The target is a bacterial DUF2829 domain-containing protein: MEPQGKVDGCFIQVQQGIGWAIKQLQHGLKVRRRNWNGKGQWLGLQNADGQSMNTLPYVYIVTVDGHRVPWLCSQTDLLSTDWEIATAE

The starting antibody Fv, numbered sequentially along each chain: VH: QVQLVQSGAEVKKPGSSVKVSCKASGGSLRDSLTSWVRQAPGQGLEWMGWILISAGLTNYAQKFQGRVIITADESSNTAYMELNSLKSEDTAVYYCAKLSGFLSDDSDDNDPDAFDIWGQGTMVTVSS VL: DIVLTQTPLSLPVSLGDQASISCRSSQSLQAFDGNNYLHWYLQKPGQSPKLLIYKASYRYSGVPDRFSGSGSGTDFTLKISRVEAEDLGVYFCSQSFNLLNITFGAGTKLELK

Computed backbone of the complex, before any changes:
């Protein structure tokens, strides 16, 4: 088990896991995995609105070709710590 | 403890532009949201936008979209707000403010996710 | 836009009084983490705003314990148990629930009778 945030003279490891990512989505920001081999995909949160009044909020992914689809979180994504803020490009 | 120091007061003519600086000391702006908030005389507070340096991301209030440009220079730890096409109703005190708690290395500010540090304000007067 | 409605807009007091200020949001400010992203600021005359209460009920560093915040969802209250002269000024509520459109209440001026 590796300690997180432990100072070892030269390194501070900042860990941004799924919990951090969901917090950012909740505040309206977009997130991505650094490991997603480029910057073309990102996650957003769809809140209930006038179009979806009878639905719960859900996380969507925007694919590299610009389509929004509901996000299917893999076990790998769930356990990852390389989440970061995304810019929509 | 982070401190934000802004550039001095400005007097401008309608149609011109102003650029206000906000220099941080005692901590980095890199991983917090650096916002600009203005206050017209005798009025309330109006959020204009923010920059997140680490992500290269800016976000503007719709009212100012197209007129405001928020930038930063990470090497000098300084944020800037430029407001173009000034009108008399843009006369206000312009504040920079740091929203902390956004990333984990910000958490030394006791978990805010609120504007915990404010600059002293910069009066911008737009008159003929 | 998340609209924050403060009441009252002016609150005349005597020193030593209790004071209570309300902030009502047009939509819930409670996030999935259980926190309410509603904050209170004091702007004393001629000064910048300063953070008093964050996330509805937590006192920021250095804020006296005579200040307390409460509420959840859409209804929030700031209370001052014994008003002192240094407490006079304008109180603003603000929400950071939606970081794409941060908003403020109109302010409540706490002033001497």
């Amino acid at each position: 088990m590796e300690p997180q945030g432990k100072v070892d003279g030269c390194f501070i490891q900042v860990q941004q896991g799924i919990g951090w990512a969901i917090k950012q989505l909740q505040h309206g920001l977009k997130v991505r995995r650094r490991n997603w081999n480029g910057k073309g995909q990102w996650l957003g949160l769809q809140n209930a609105d006038g179009q979806s009044m009878n639905t719960l909020p859900y996380v969507y992914i925007v694919t590299v070709d610009g389509h929004r689809v509901p996000w299917l979180c893999s076990q790998t994504d769930l356990l990852s710590t390389d989440w970061e803020i995304a810019t929509a490009e | 403890q982070v401190q934000l120091v802004q550039s001095g007061a400005e007097v401008k003519k309608p149609g011109s532009s102003v650029k206000v600086s906000c220099k941080a000391s005692g901590g980095s702006l890199r991983d917090s949201l650096t916002s600009w908030v203005r206050q017209a005389p005798g009025q309330g507070l109006e959020w204009m936008g923010w920059i997140l340096i680490s992500a290269g991301l800016t976000n503007y209030a719709q009212k100012f979209q197209g007129r405001v440009i928020i930038t930063a220079d990470e090497s000098s730890n300084t944020a800037y707000m430029e407001l173009n096409s000034l009108k008399s109703e843009d006369t206000a005190v312009y504040y920079c403010a740091k929203l902390s708690g956004f990333l984990s290395d910000d958490s030394d500010d006791n978990d805010p996710d609120a504007f915990d540090i404010w600059g002293q304000g910069t009066m911008v007067t737009v008159s003929s | 836009d998340i609209v924050l409605t403060q009441t009252p807009l002016s609150l005349p007091v005597s020193l030593g009084d209790q004071a209570s200020i309300s902030c009502r949001s047009s939509q819930s400010l409670q996030a999935f983490d259980g926190n309410n992203y509603l904050h209170w600021y004091l702007q004393k005359p001629g000064q910048s705003p300063k953070l008093l209460i964050y996330k509805a009920s937590y006192r920021y560093s250095g804020v006296p314990d005579r200040f307390s915040g409460s509420g959840s969802g859409t209804d929030f209250t700031l209370k001052i148990s014994r008003v002192e002269a240094e407490d006079l000024g304008v109180y603003f509520c603000s929400q950071s629930f939606n970081l794409l459109n941060i908003t403020f209440g109109a302010g409540t001026k706490l002033e001497l009778k």

All structures and outcomes here are computed: plausible predictions that no measurement has checked.

What does heavy-chain S104Y + light-chain L99M do to the starting design?

Prediction: The mutant is predicted to bind worse. Heavy-chain Ser104 rests against target Val14, whereas the larger tyrosine only grazes target Gln16. Light-chain Met99 keeps leucine's backbone hydrogen bond and packing with target His27 but loses target Leu29. New contacts elsewhere apparently fail to compensate, and the starting design remains the current lead.

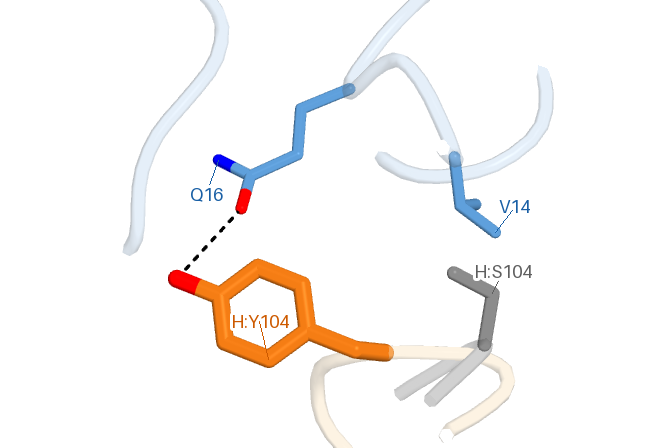
Heavy-chain S104Y near target Val14 and Gln16, with the old side chain gray, the new one orange and target residues blue. Throughout, dashed lines are the polar contacts of just the one model drawn; a bond that most other predictions lack is treated as absent in the text.

How does heavy-chain L57N + light-chain F97Y fare?

Prediction: It comes out behind. The polar heavy-chain Asn57 lies against target Ile85 instead of Thr87. Light-chain Tyr97 retains the backbone hydrogen bond to target His27 and adds packing on Gln26. The antibody also shifts on the target, making either substitution hard to blame.

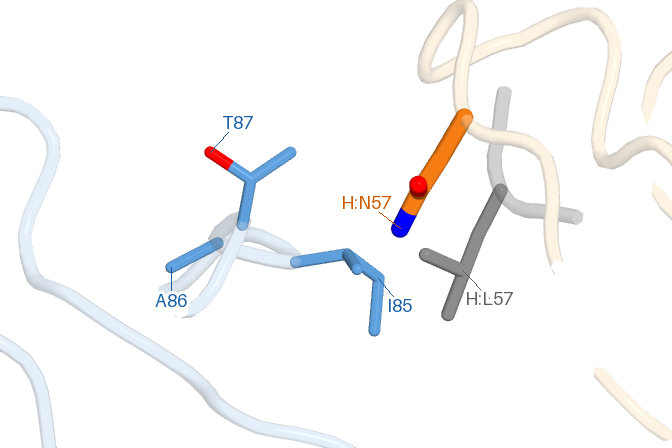
Heavy-chain L57N beside target Ile85, Ala86 and Thr87.

What follows from heavy-chain F102W + light-chain Y37R?

Prediction: The modelled interaction gets much weaker. In the current lead, heavy-chain Phe102 nestles among target Gln24, Leu29 and Ile85, and light-chain Tyr37 leans on target His27. The mutant cannot be placed reliably, so its contacts are unknown. Tryptophan may be too bulky, or charged arginine a poor replacement for an aromatic ring.

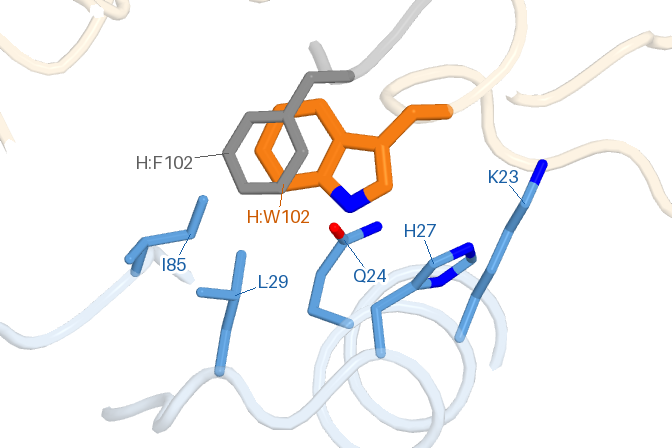
Heavy-chain F102W with target Gln24, Leu29 and Ile85.

What about heavy-chain L57F + light-chain A31P?

Prediction: The pair is predicted to be deleterious. Heavy-chain Phe57 reaches target Ile85 as well as Thr87, and light-chain Pro31 packs against target Gln26, which alanine only brushes. However, heavy-chain Ala55 loses its contact with Ile85, so the new ring may simply displace a neighbor.

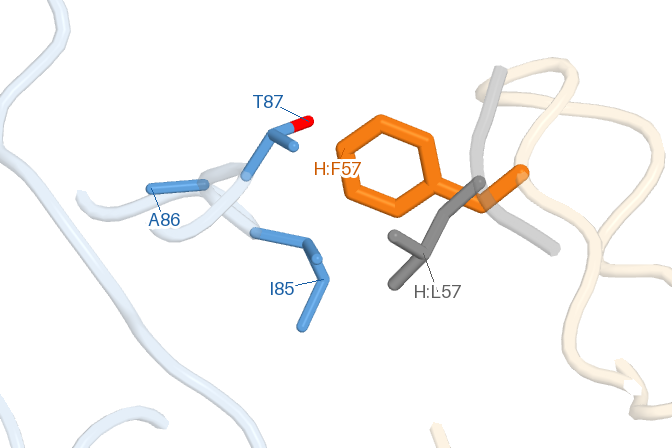
Heavy-chain L57F beside target Ile85, Ala86 and Thr87.

Where does heavy-chain A55K + light-chain Q30L land?

Prediction: It comes out ahead. Heavy-chain Ala55 touches target Ile85; the longer lysine instead lies along target Glu84 and Thr87, forming a salt bridge with the glutamate. Light-chain Leu30 just reaches target Gln26, where glutamine has no lasting contact. The charge pair seems the likelier contributor, though the substitutions are not tested separately. Both pass into the current lead.

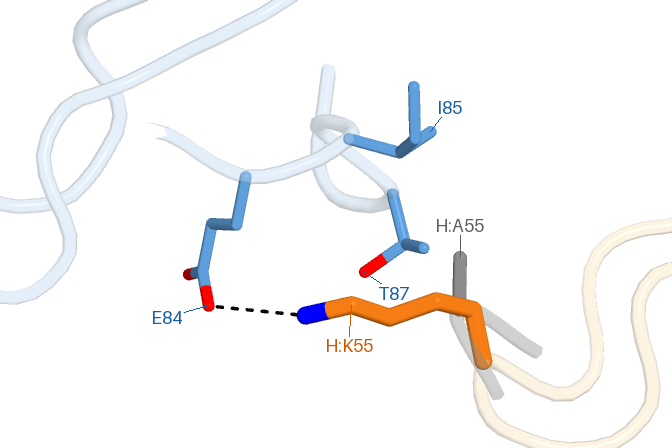
Heavy-chain A55K with target Glu84, Ile85 and Thr87.

What happens with heavy-chain D109L + light-chain S96Y?

Prediction: Modelled binding is reduced. Neither aspartate nor leucine at heavy-chain 109 engages the target steadily. Light-chain Tyr96 keeps serine's backbone hydrogen bond to target His27 and adds packing there, but the antibody moves. Perhaps a large side chain fits here only by disturbing its surroundings.

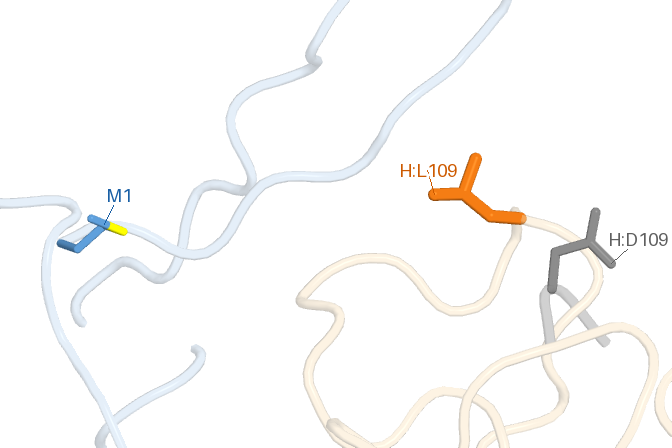
Heavy-chain D109L, shown with target Met1.

How does light-chain L30P + N98S compare with the current lead?

Prediction: It is predicted to bind far worse. Light-chain Pro30 gives up leucine's faint contact with target Gln26, while light-chain Ser98 skims target His27 just as asparagine does. Gln26 also loses a backbone hydrogen bond with light-chain Phe32 and packing with light-chain Phe97. Proline's constrained backbone may reshape its loop, although losing asparagine could matter too.

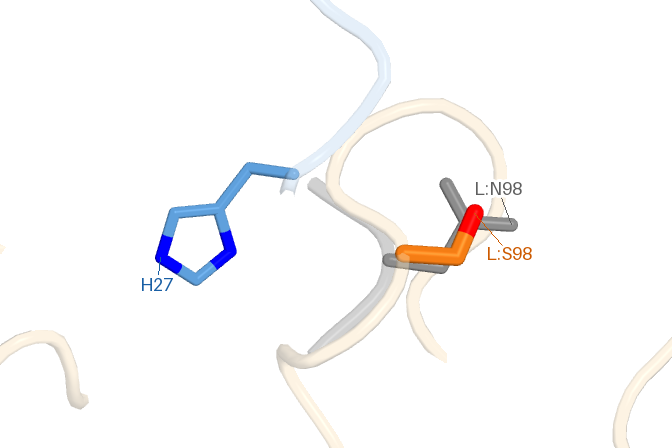
Light-chain N98S next to target His27.

And heavy-chain D109S + light-chain N98D?

Prediction: This mutant falls behind. Heavy-chain 109 still has no stable target partner, and light-chain Asp98, like asparagine, makes only glancing contact with target His27. The contacts do not explain the result.

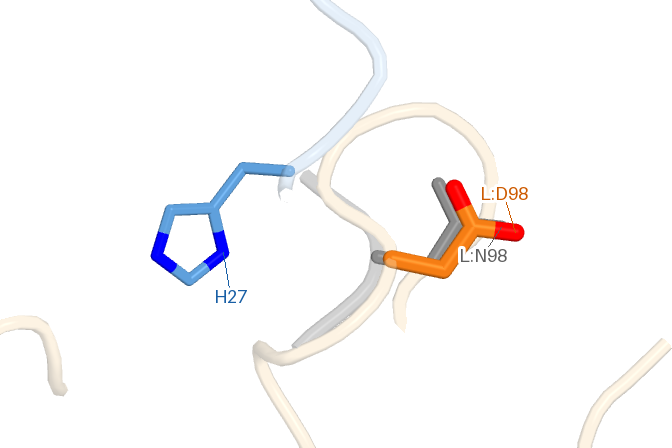
Light-chain N98D next to target His27.

What is the effect of heavy-chain F102L + light-chain D33F?

Prediction: The modelled interaction gets stronger. Light-chain Asp33 scarcely meets target Lys23, whereas phenylalanine spreads across Gly19, Ile22 and Lys23 on the target helix. Glycine leaves room for a ring, and the other two offer hydrocarbon surface. Heavy-chain Leu102 still packs against target Gln24 and Leu29, releases Ile85, and switches its backbone hydrogen bond from Trp20 to Gln24.

Heavy-chain Gly101 and Leu103 gain backbone hydrogen bonds to target Lys23 and Trp20, respectively, while light-chain Phe32 loses its bond to target Gln26. The benefit could come from the new nonpolar packing, a better-seated heavy-chain loop, or both. The two substitutions join the current lead.

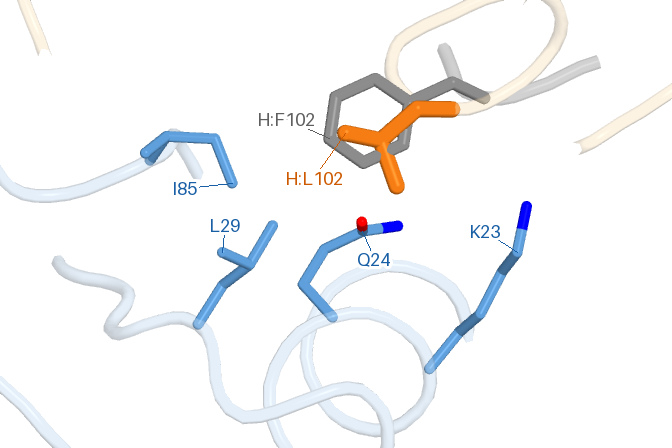
Heavy-chain F102L among target Lys23, Gln24, Leu29 and Ile85.

What should we expect of heavy-chain D105Y + light-chain S96L?

Prediction: The combination is predicted to be strongly deleterious. Heavy-chain Tyr105 packs against target Gln16, where aspartate only grazes Gln15, and light-chain Leu96 preserves the backbone bond to target His27. Heavy-chain Leu102 and Leu103 add packing, but the backbone bonds to target Lys23 and Trp20 disappear, and light-chain Phe33 leaves target Gly19. The extra packing seems a poor exchange, and bulk at light-chain 96 is again a suspect.

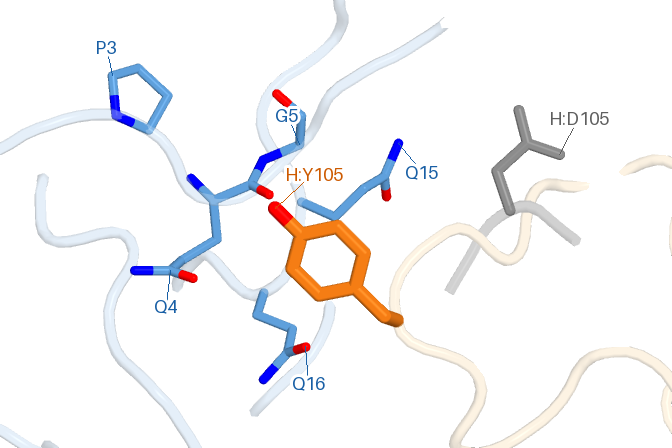
Heavy-chain D105Y near target Gln15 and Gln16, with the old binder laid onto the new pose.

How does heavy-chain R30Y + light-chain F97K turn out?

Prediction: Computed binding is reduced. Heavy-chain Tyr30 finds target Met1, where arginine has no steady partner. Light-chain Lys97 keeps the backbone bond to target His27 but loses phenylalanine's packing and backbone bond with Gln26. Light-chain Phe32 regains its own bond to Gln26, apparently without making up the difference.

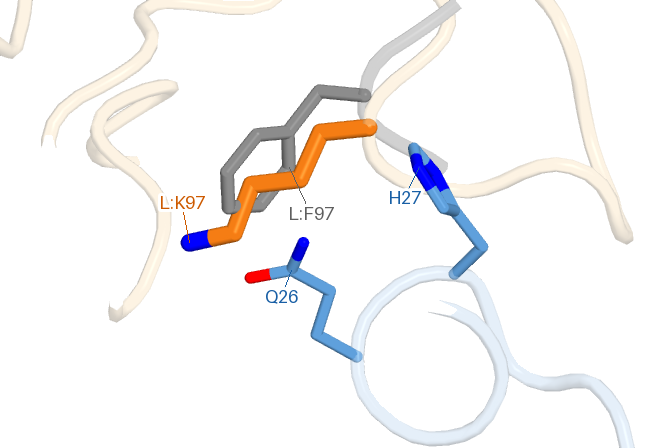
Light-chain F97K beside target Gln26 and His27.

What if the pairing is heavy-chain S107I + light-chain F97K?

Prediction: The mutant comes out behind the current lead. Heavy-chain 107 makes no lasting target contact as serine or isoleucine. Light-chain Lys97 again lets go of target Gln26 while light-chain Phe32 recovers its bond, which points toward the lysine as the cost.

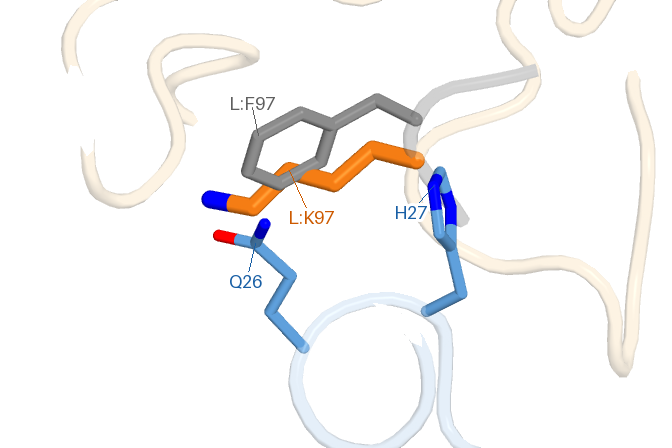
Light-chain F97K with target Gln26 and His27.

What does heavy-chain G101S + D113S bring?

Prediction: The modelled interaction gets weaker. Heavy-chain Ser101 maintains glycine's backbone bond to target Lys23, but neutral Ser113 hardly reaches that lysine and cannot replace aspartate's salt bridge. Heavy-chain Leu102 picks up target Ile85 and moves its backbone bond from Gln24 to Trp20, while heavy-chain Leu103 loses its bond to Trp20. Either the missing charge pair or this rearrangement could be responsible.

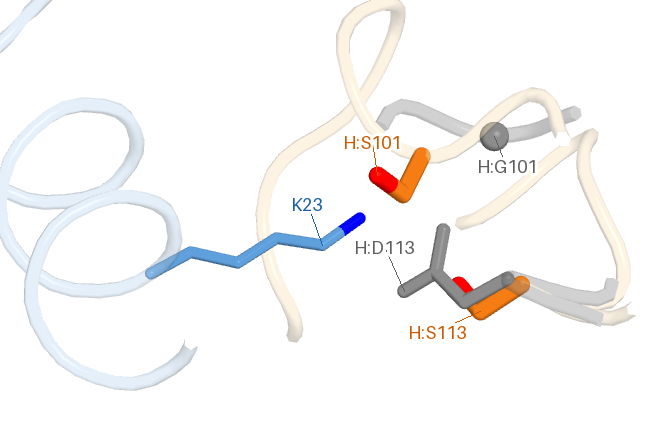
Heavy-chain G101S + D113S around target Lys23, with the old binder laid onto the new pose.

How does the interface respond to heavy-chain L103F + light-chain L99P?

Prediction: Expected binding is sharply reduced. In the current lead, heavy-chain Leu103 has a backbone bond to target Trp20 and packs against Ile85. Light-chain Leu99 covers target His27 and Leu29, bonding backbone to backbone with the histidine. No dependable arrangement emerges for the mutant. Proline, lacking an amide hydrogen, might disrupt that backbone pairing, and phenylalanine might crowd its site.

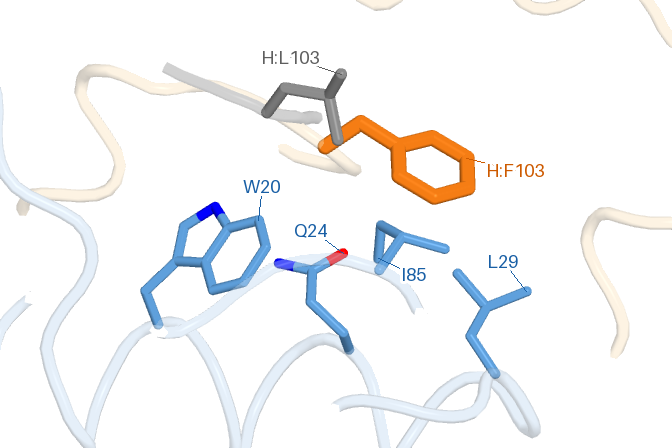
Heavy-chain L103F among target Trp20, Gln24, Leu29 and Ile85.

Where does heavy-chain S107L + light-chain F97K stand?

Prediction: It is predicted to bind worse. Heavy-chain Leu107, like serine, has no steady hold on the target, and light-chain Lys97 forfeits the contacts with target Gln26. Heavy-chain Leu102 takes over its neighbor Gly101's backbone bond to target Lys23 and adds packing on His27. F97K has now lost with three different partners, suggesting that phenylalanine suits this spot better.

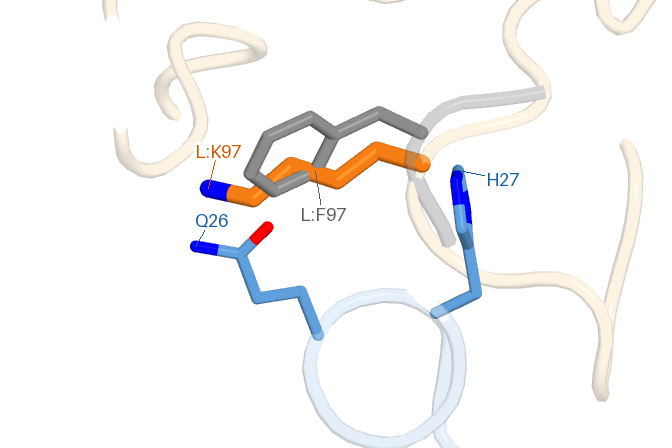
Light-chain F97K near target Gln26 and His27.

The best design overall carries heavy-chain A55K + F102L and light-chain Q30L + D33F. It is predicted to bind better than the start, with moderate confidence in its modelled interface.

Its sequence: VH: QVQLVQSGAEVKKPGSSVKVSCKASGGSLRDSLTSWVRQAPGQGLEWMGWILISKGLTNYAQKFQGRVIITADESSNTAYMELNSLKSEDTAVYYCAKLSGLLSDDSDDNDPDAFDIWGQGTMVTVSS VL: DIVLTQTPLSLPVSLGDQASISCRSSQSLLAFFGNNYLHWYLQKPGQSPKLLIYKASYRYSGVPDRFSGSGSGTDFTLKISRVEAEDLGVYFCSQSFNLLNITFGAGTKLELK

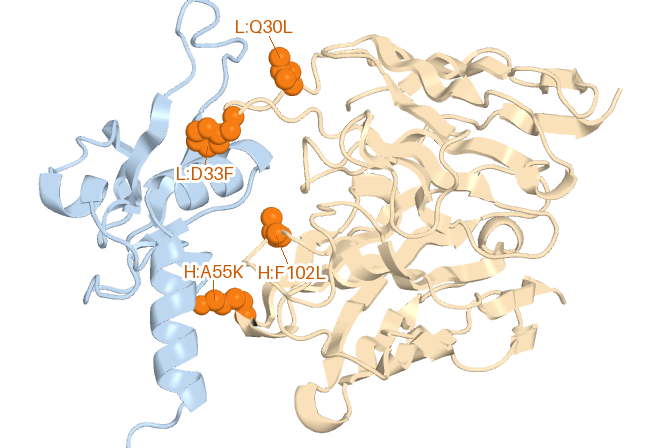
The final complex, with the target pale blue, the binder pale orange and side chains that differ from the start as orange spheres.

For this target, the predictions favor nonpolar packing framed by backbone hydrogen bonds and two salt bridges. Aromatic side chains at light-chain 32, 33, 37 and 97 cover the target helix from Gly19 to His27, while light-chain Ser96, Phe97 and Leu99 hold His27 through backbone bonds. Heavy-chain Trp50 and leucines 52, 102 and 103 meet the target's hydrophobic Leu29 and Ile85. A positive charge at heavy-chain 55 complements target Glu84, and a negative one at heavy-chain 113 complements target Lys23.

Because every mutant carries two substitutions, lessons about single positions remain inferences. Within that limit, the predictions favor keeping light-chain 96 small, retaining heavy-chain Leu57 and light-chain Asn98, and avoiding proline in the contacting light-chain loops, positive charges in place of light-chain Tyr37 or Phe97, and added bulk at heavy-chain 102 and 103.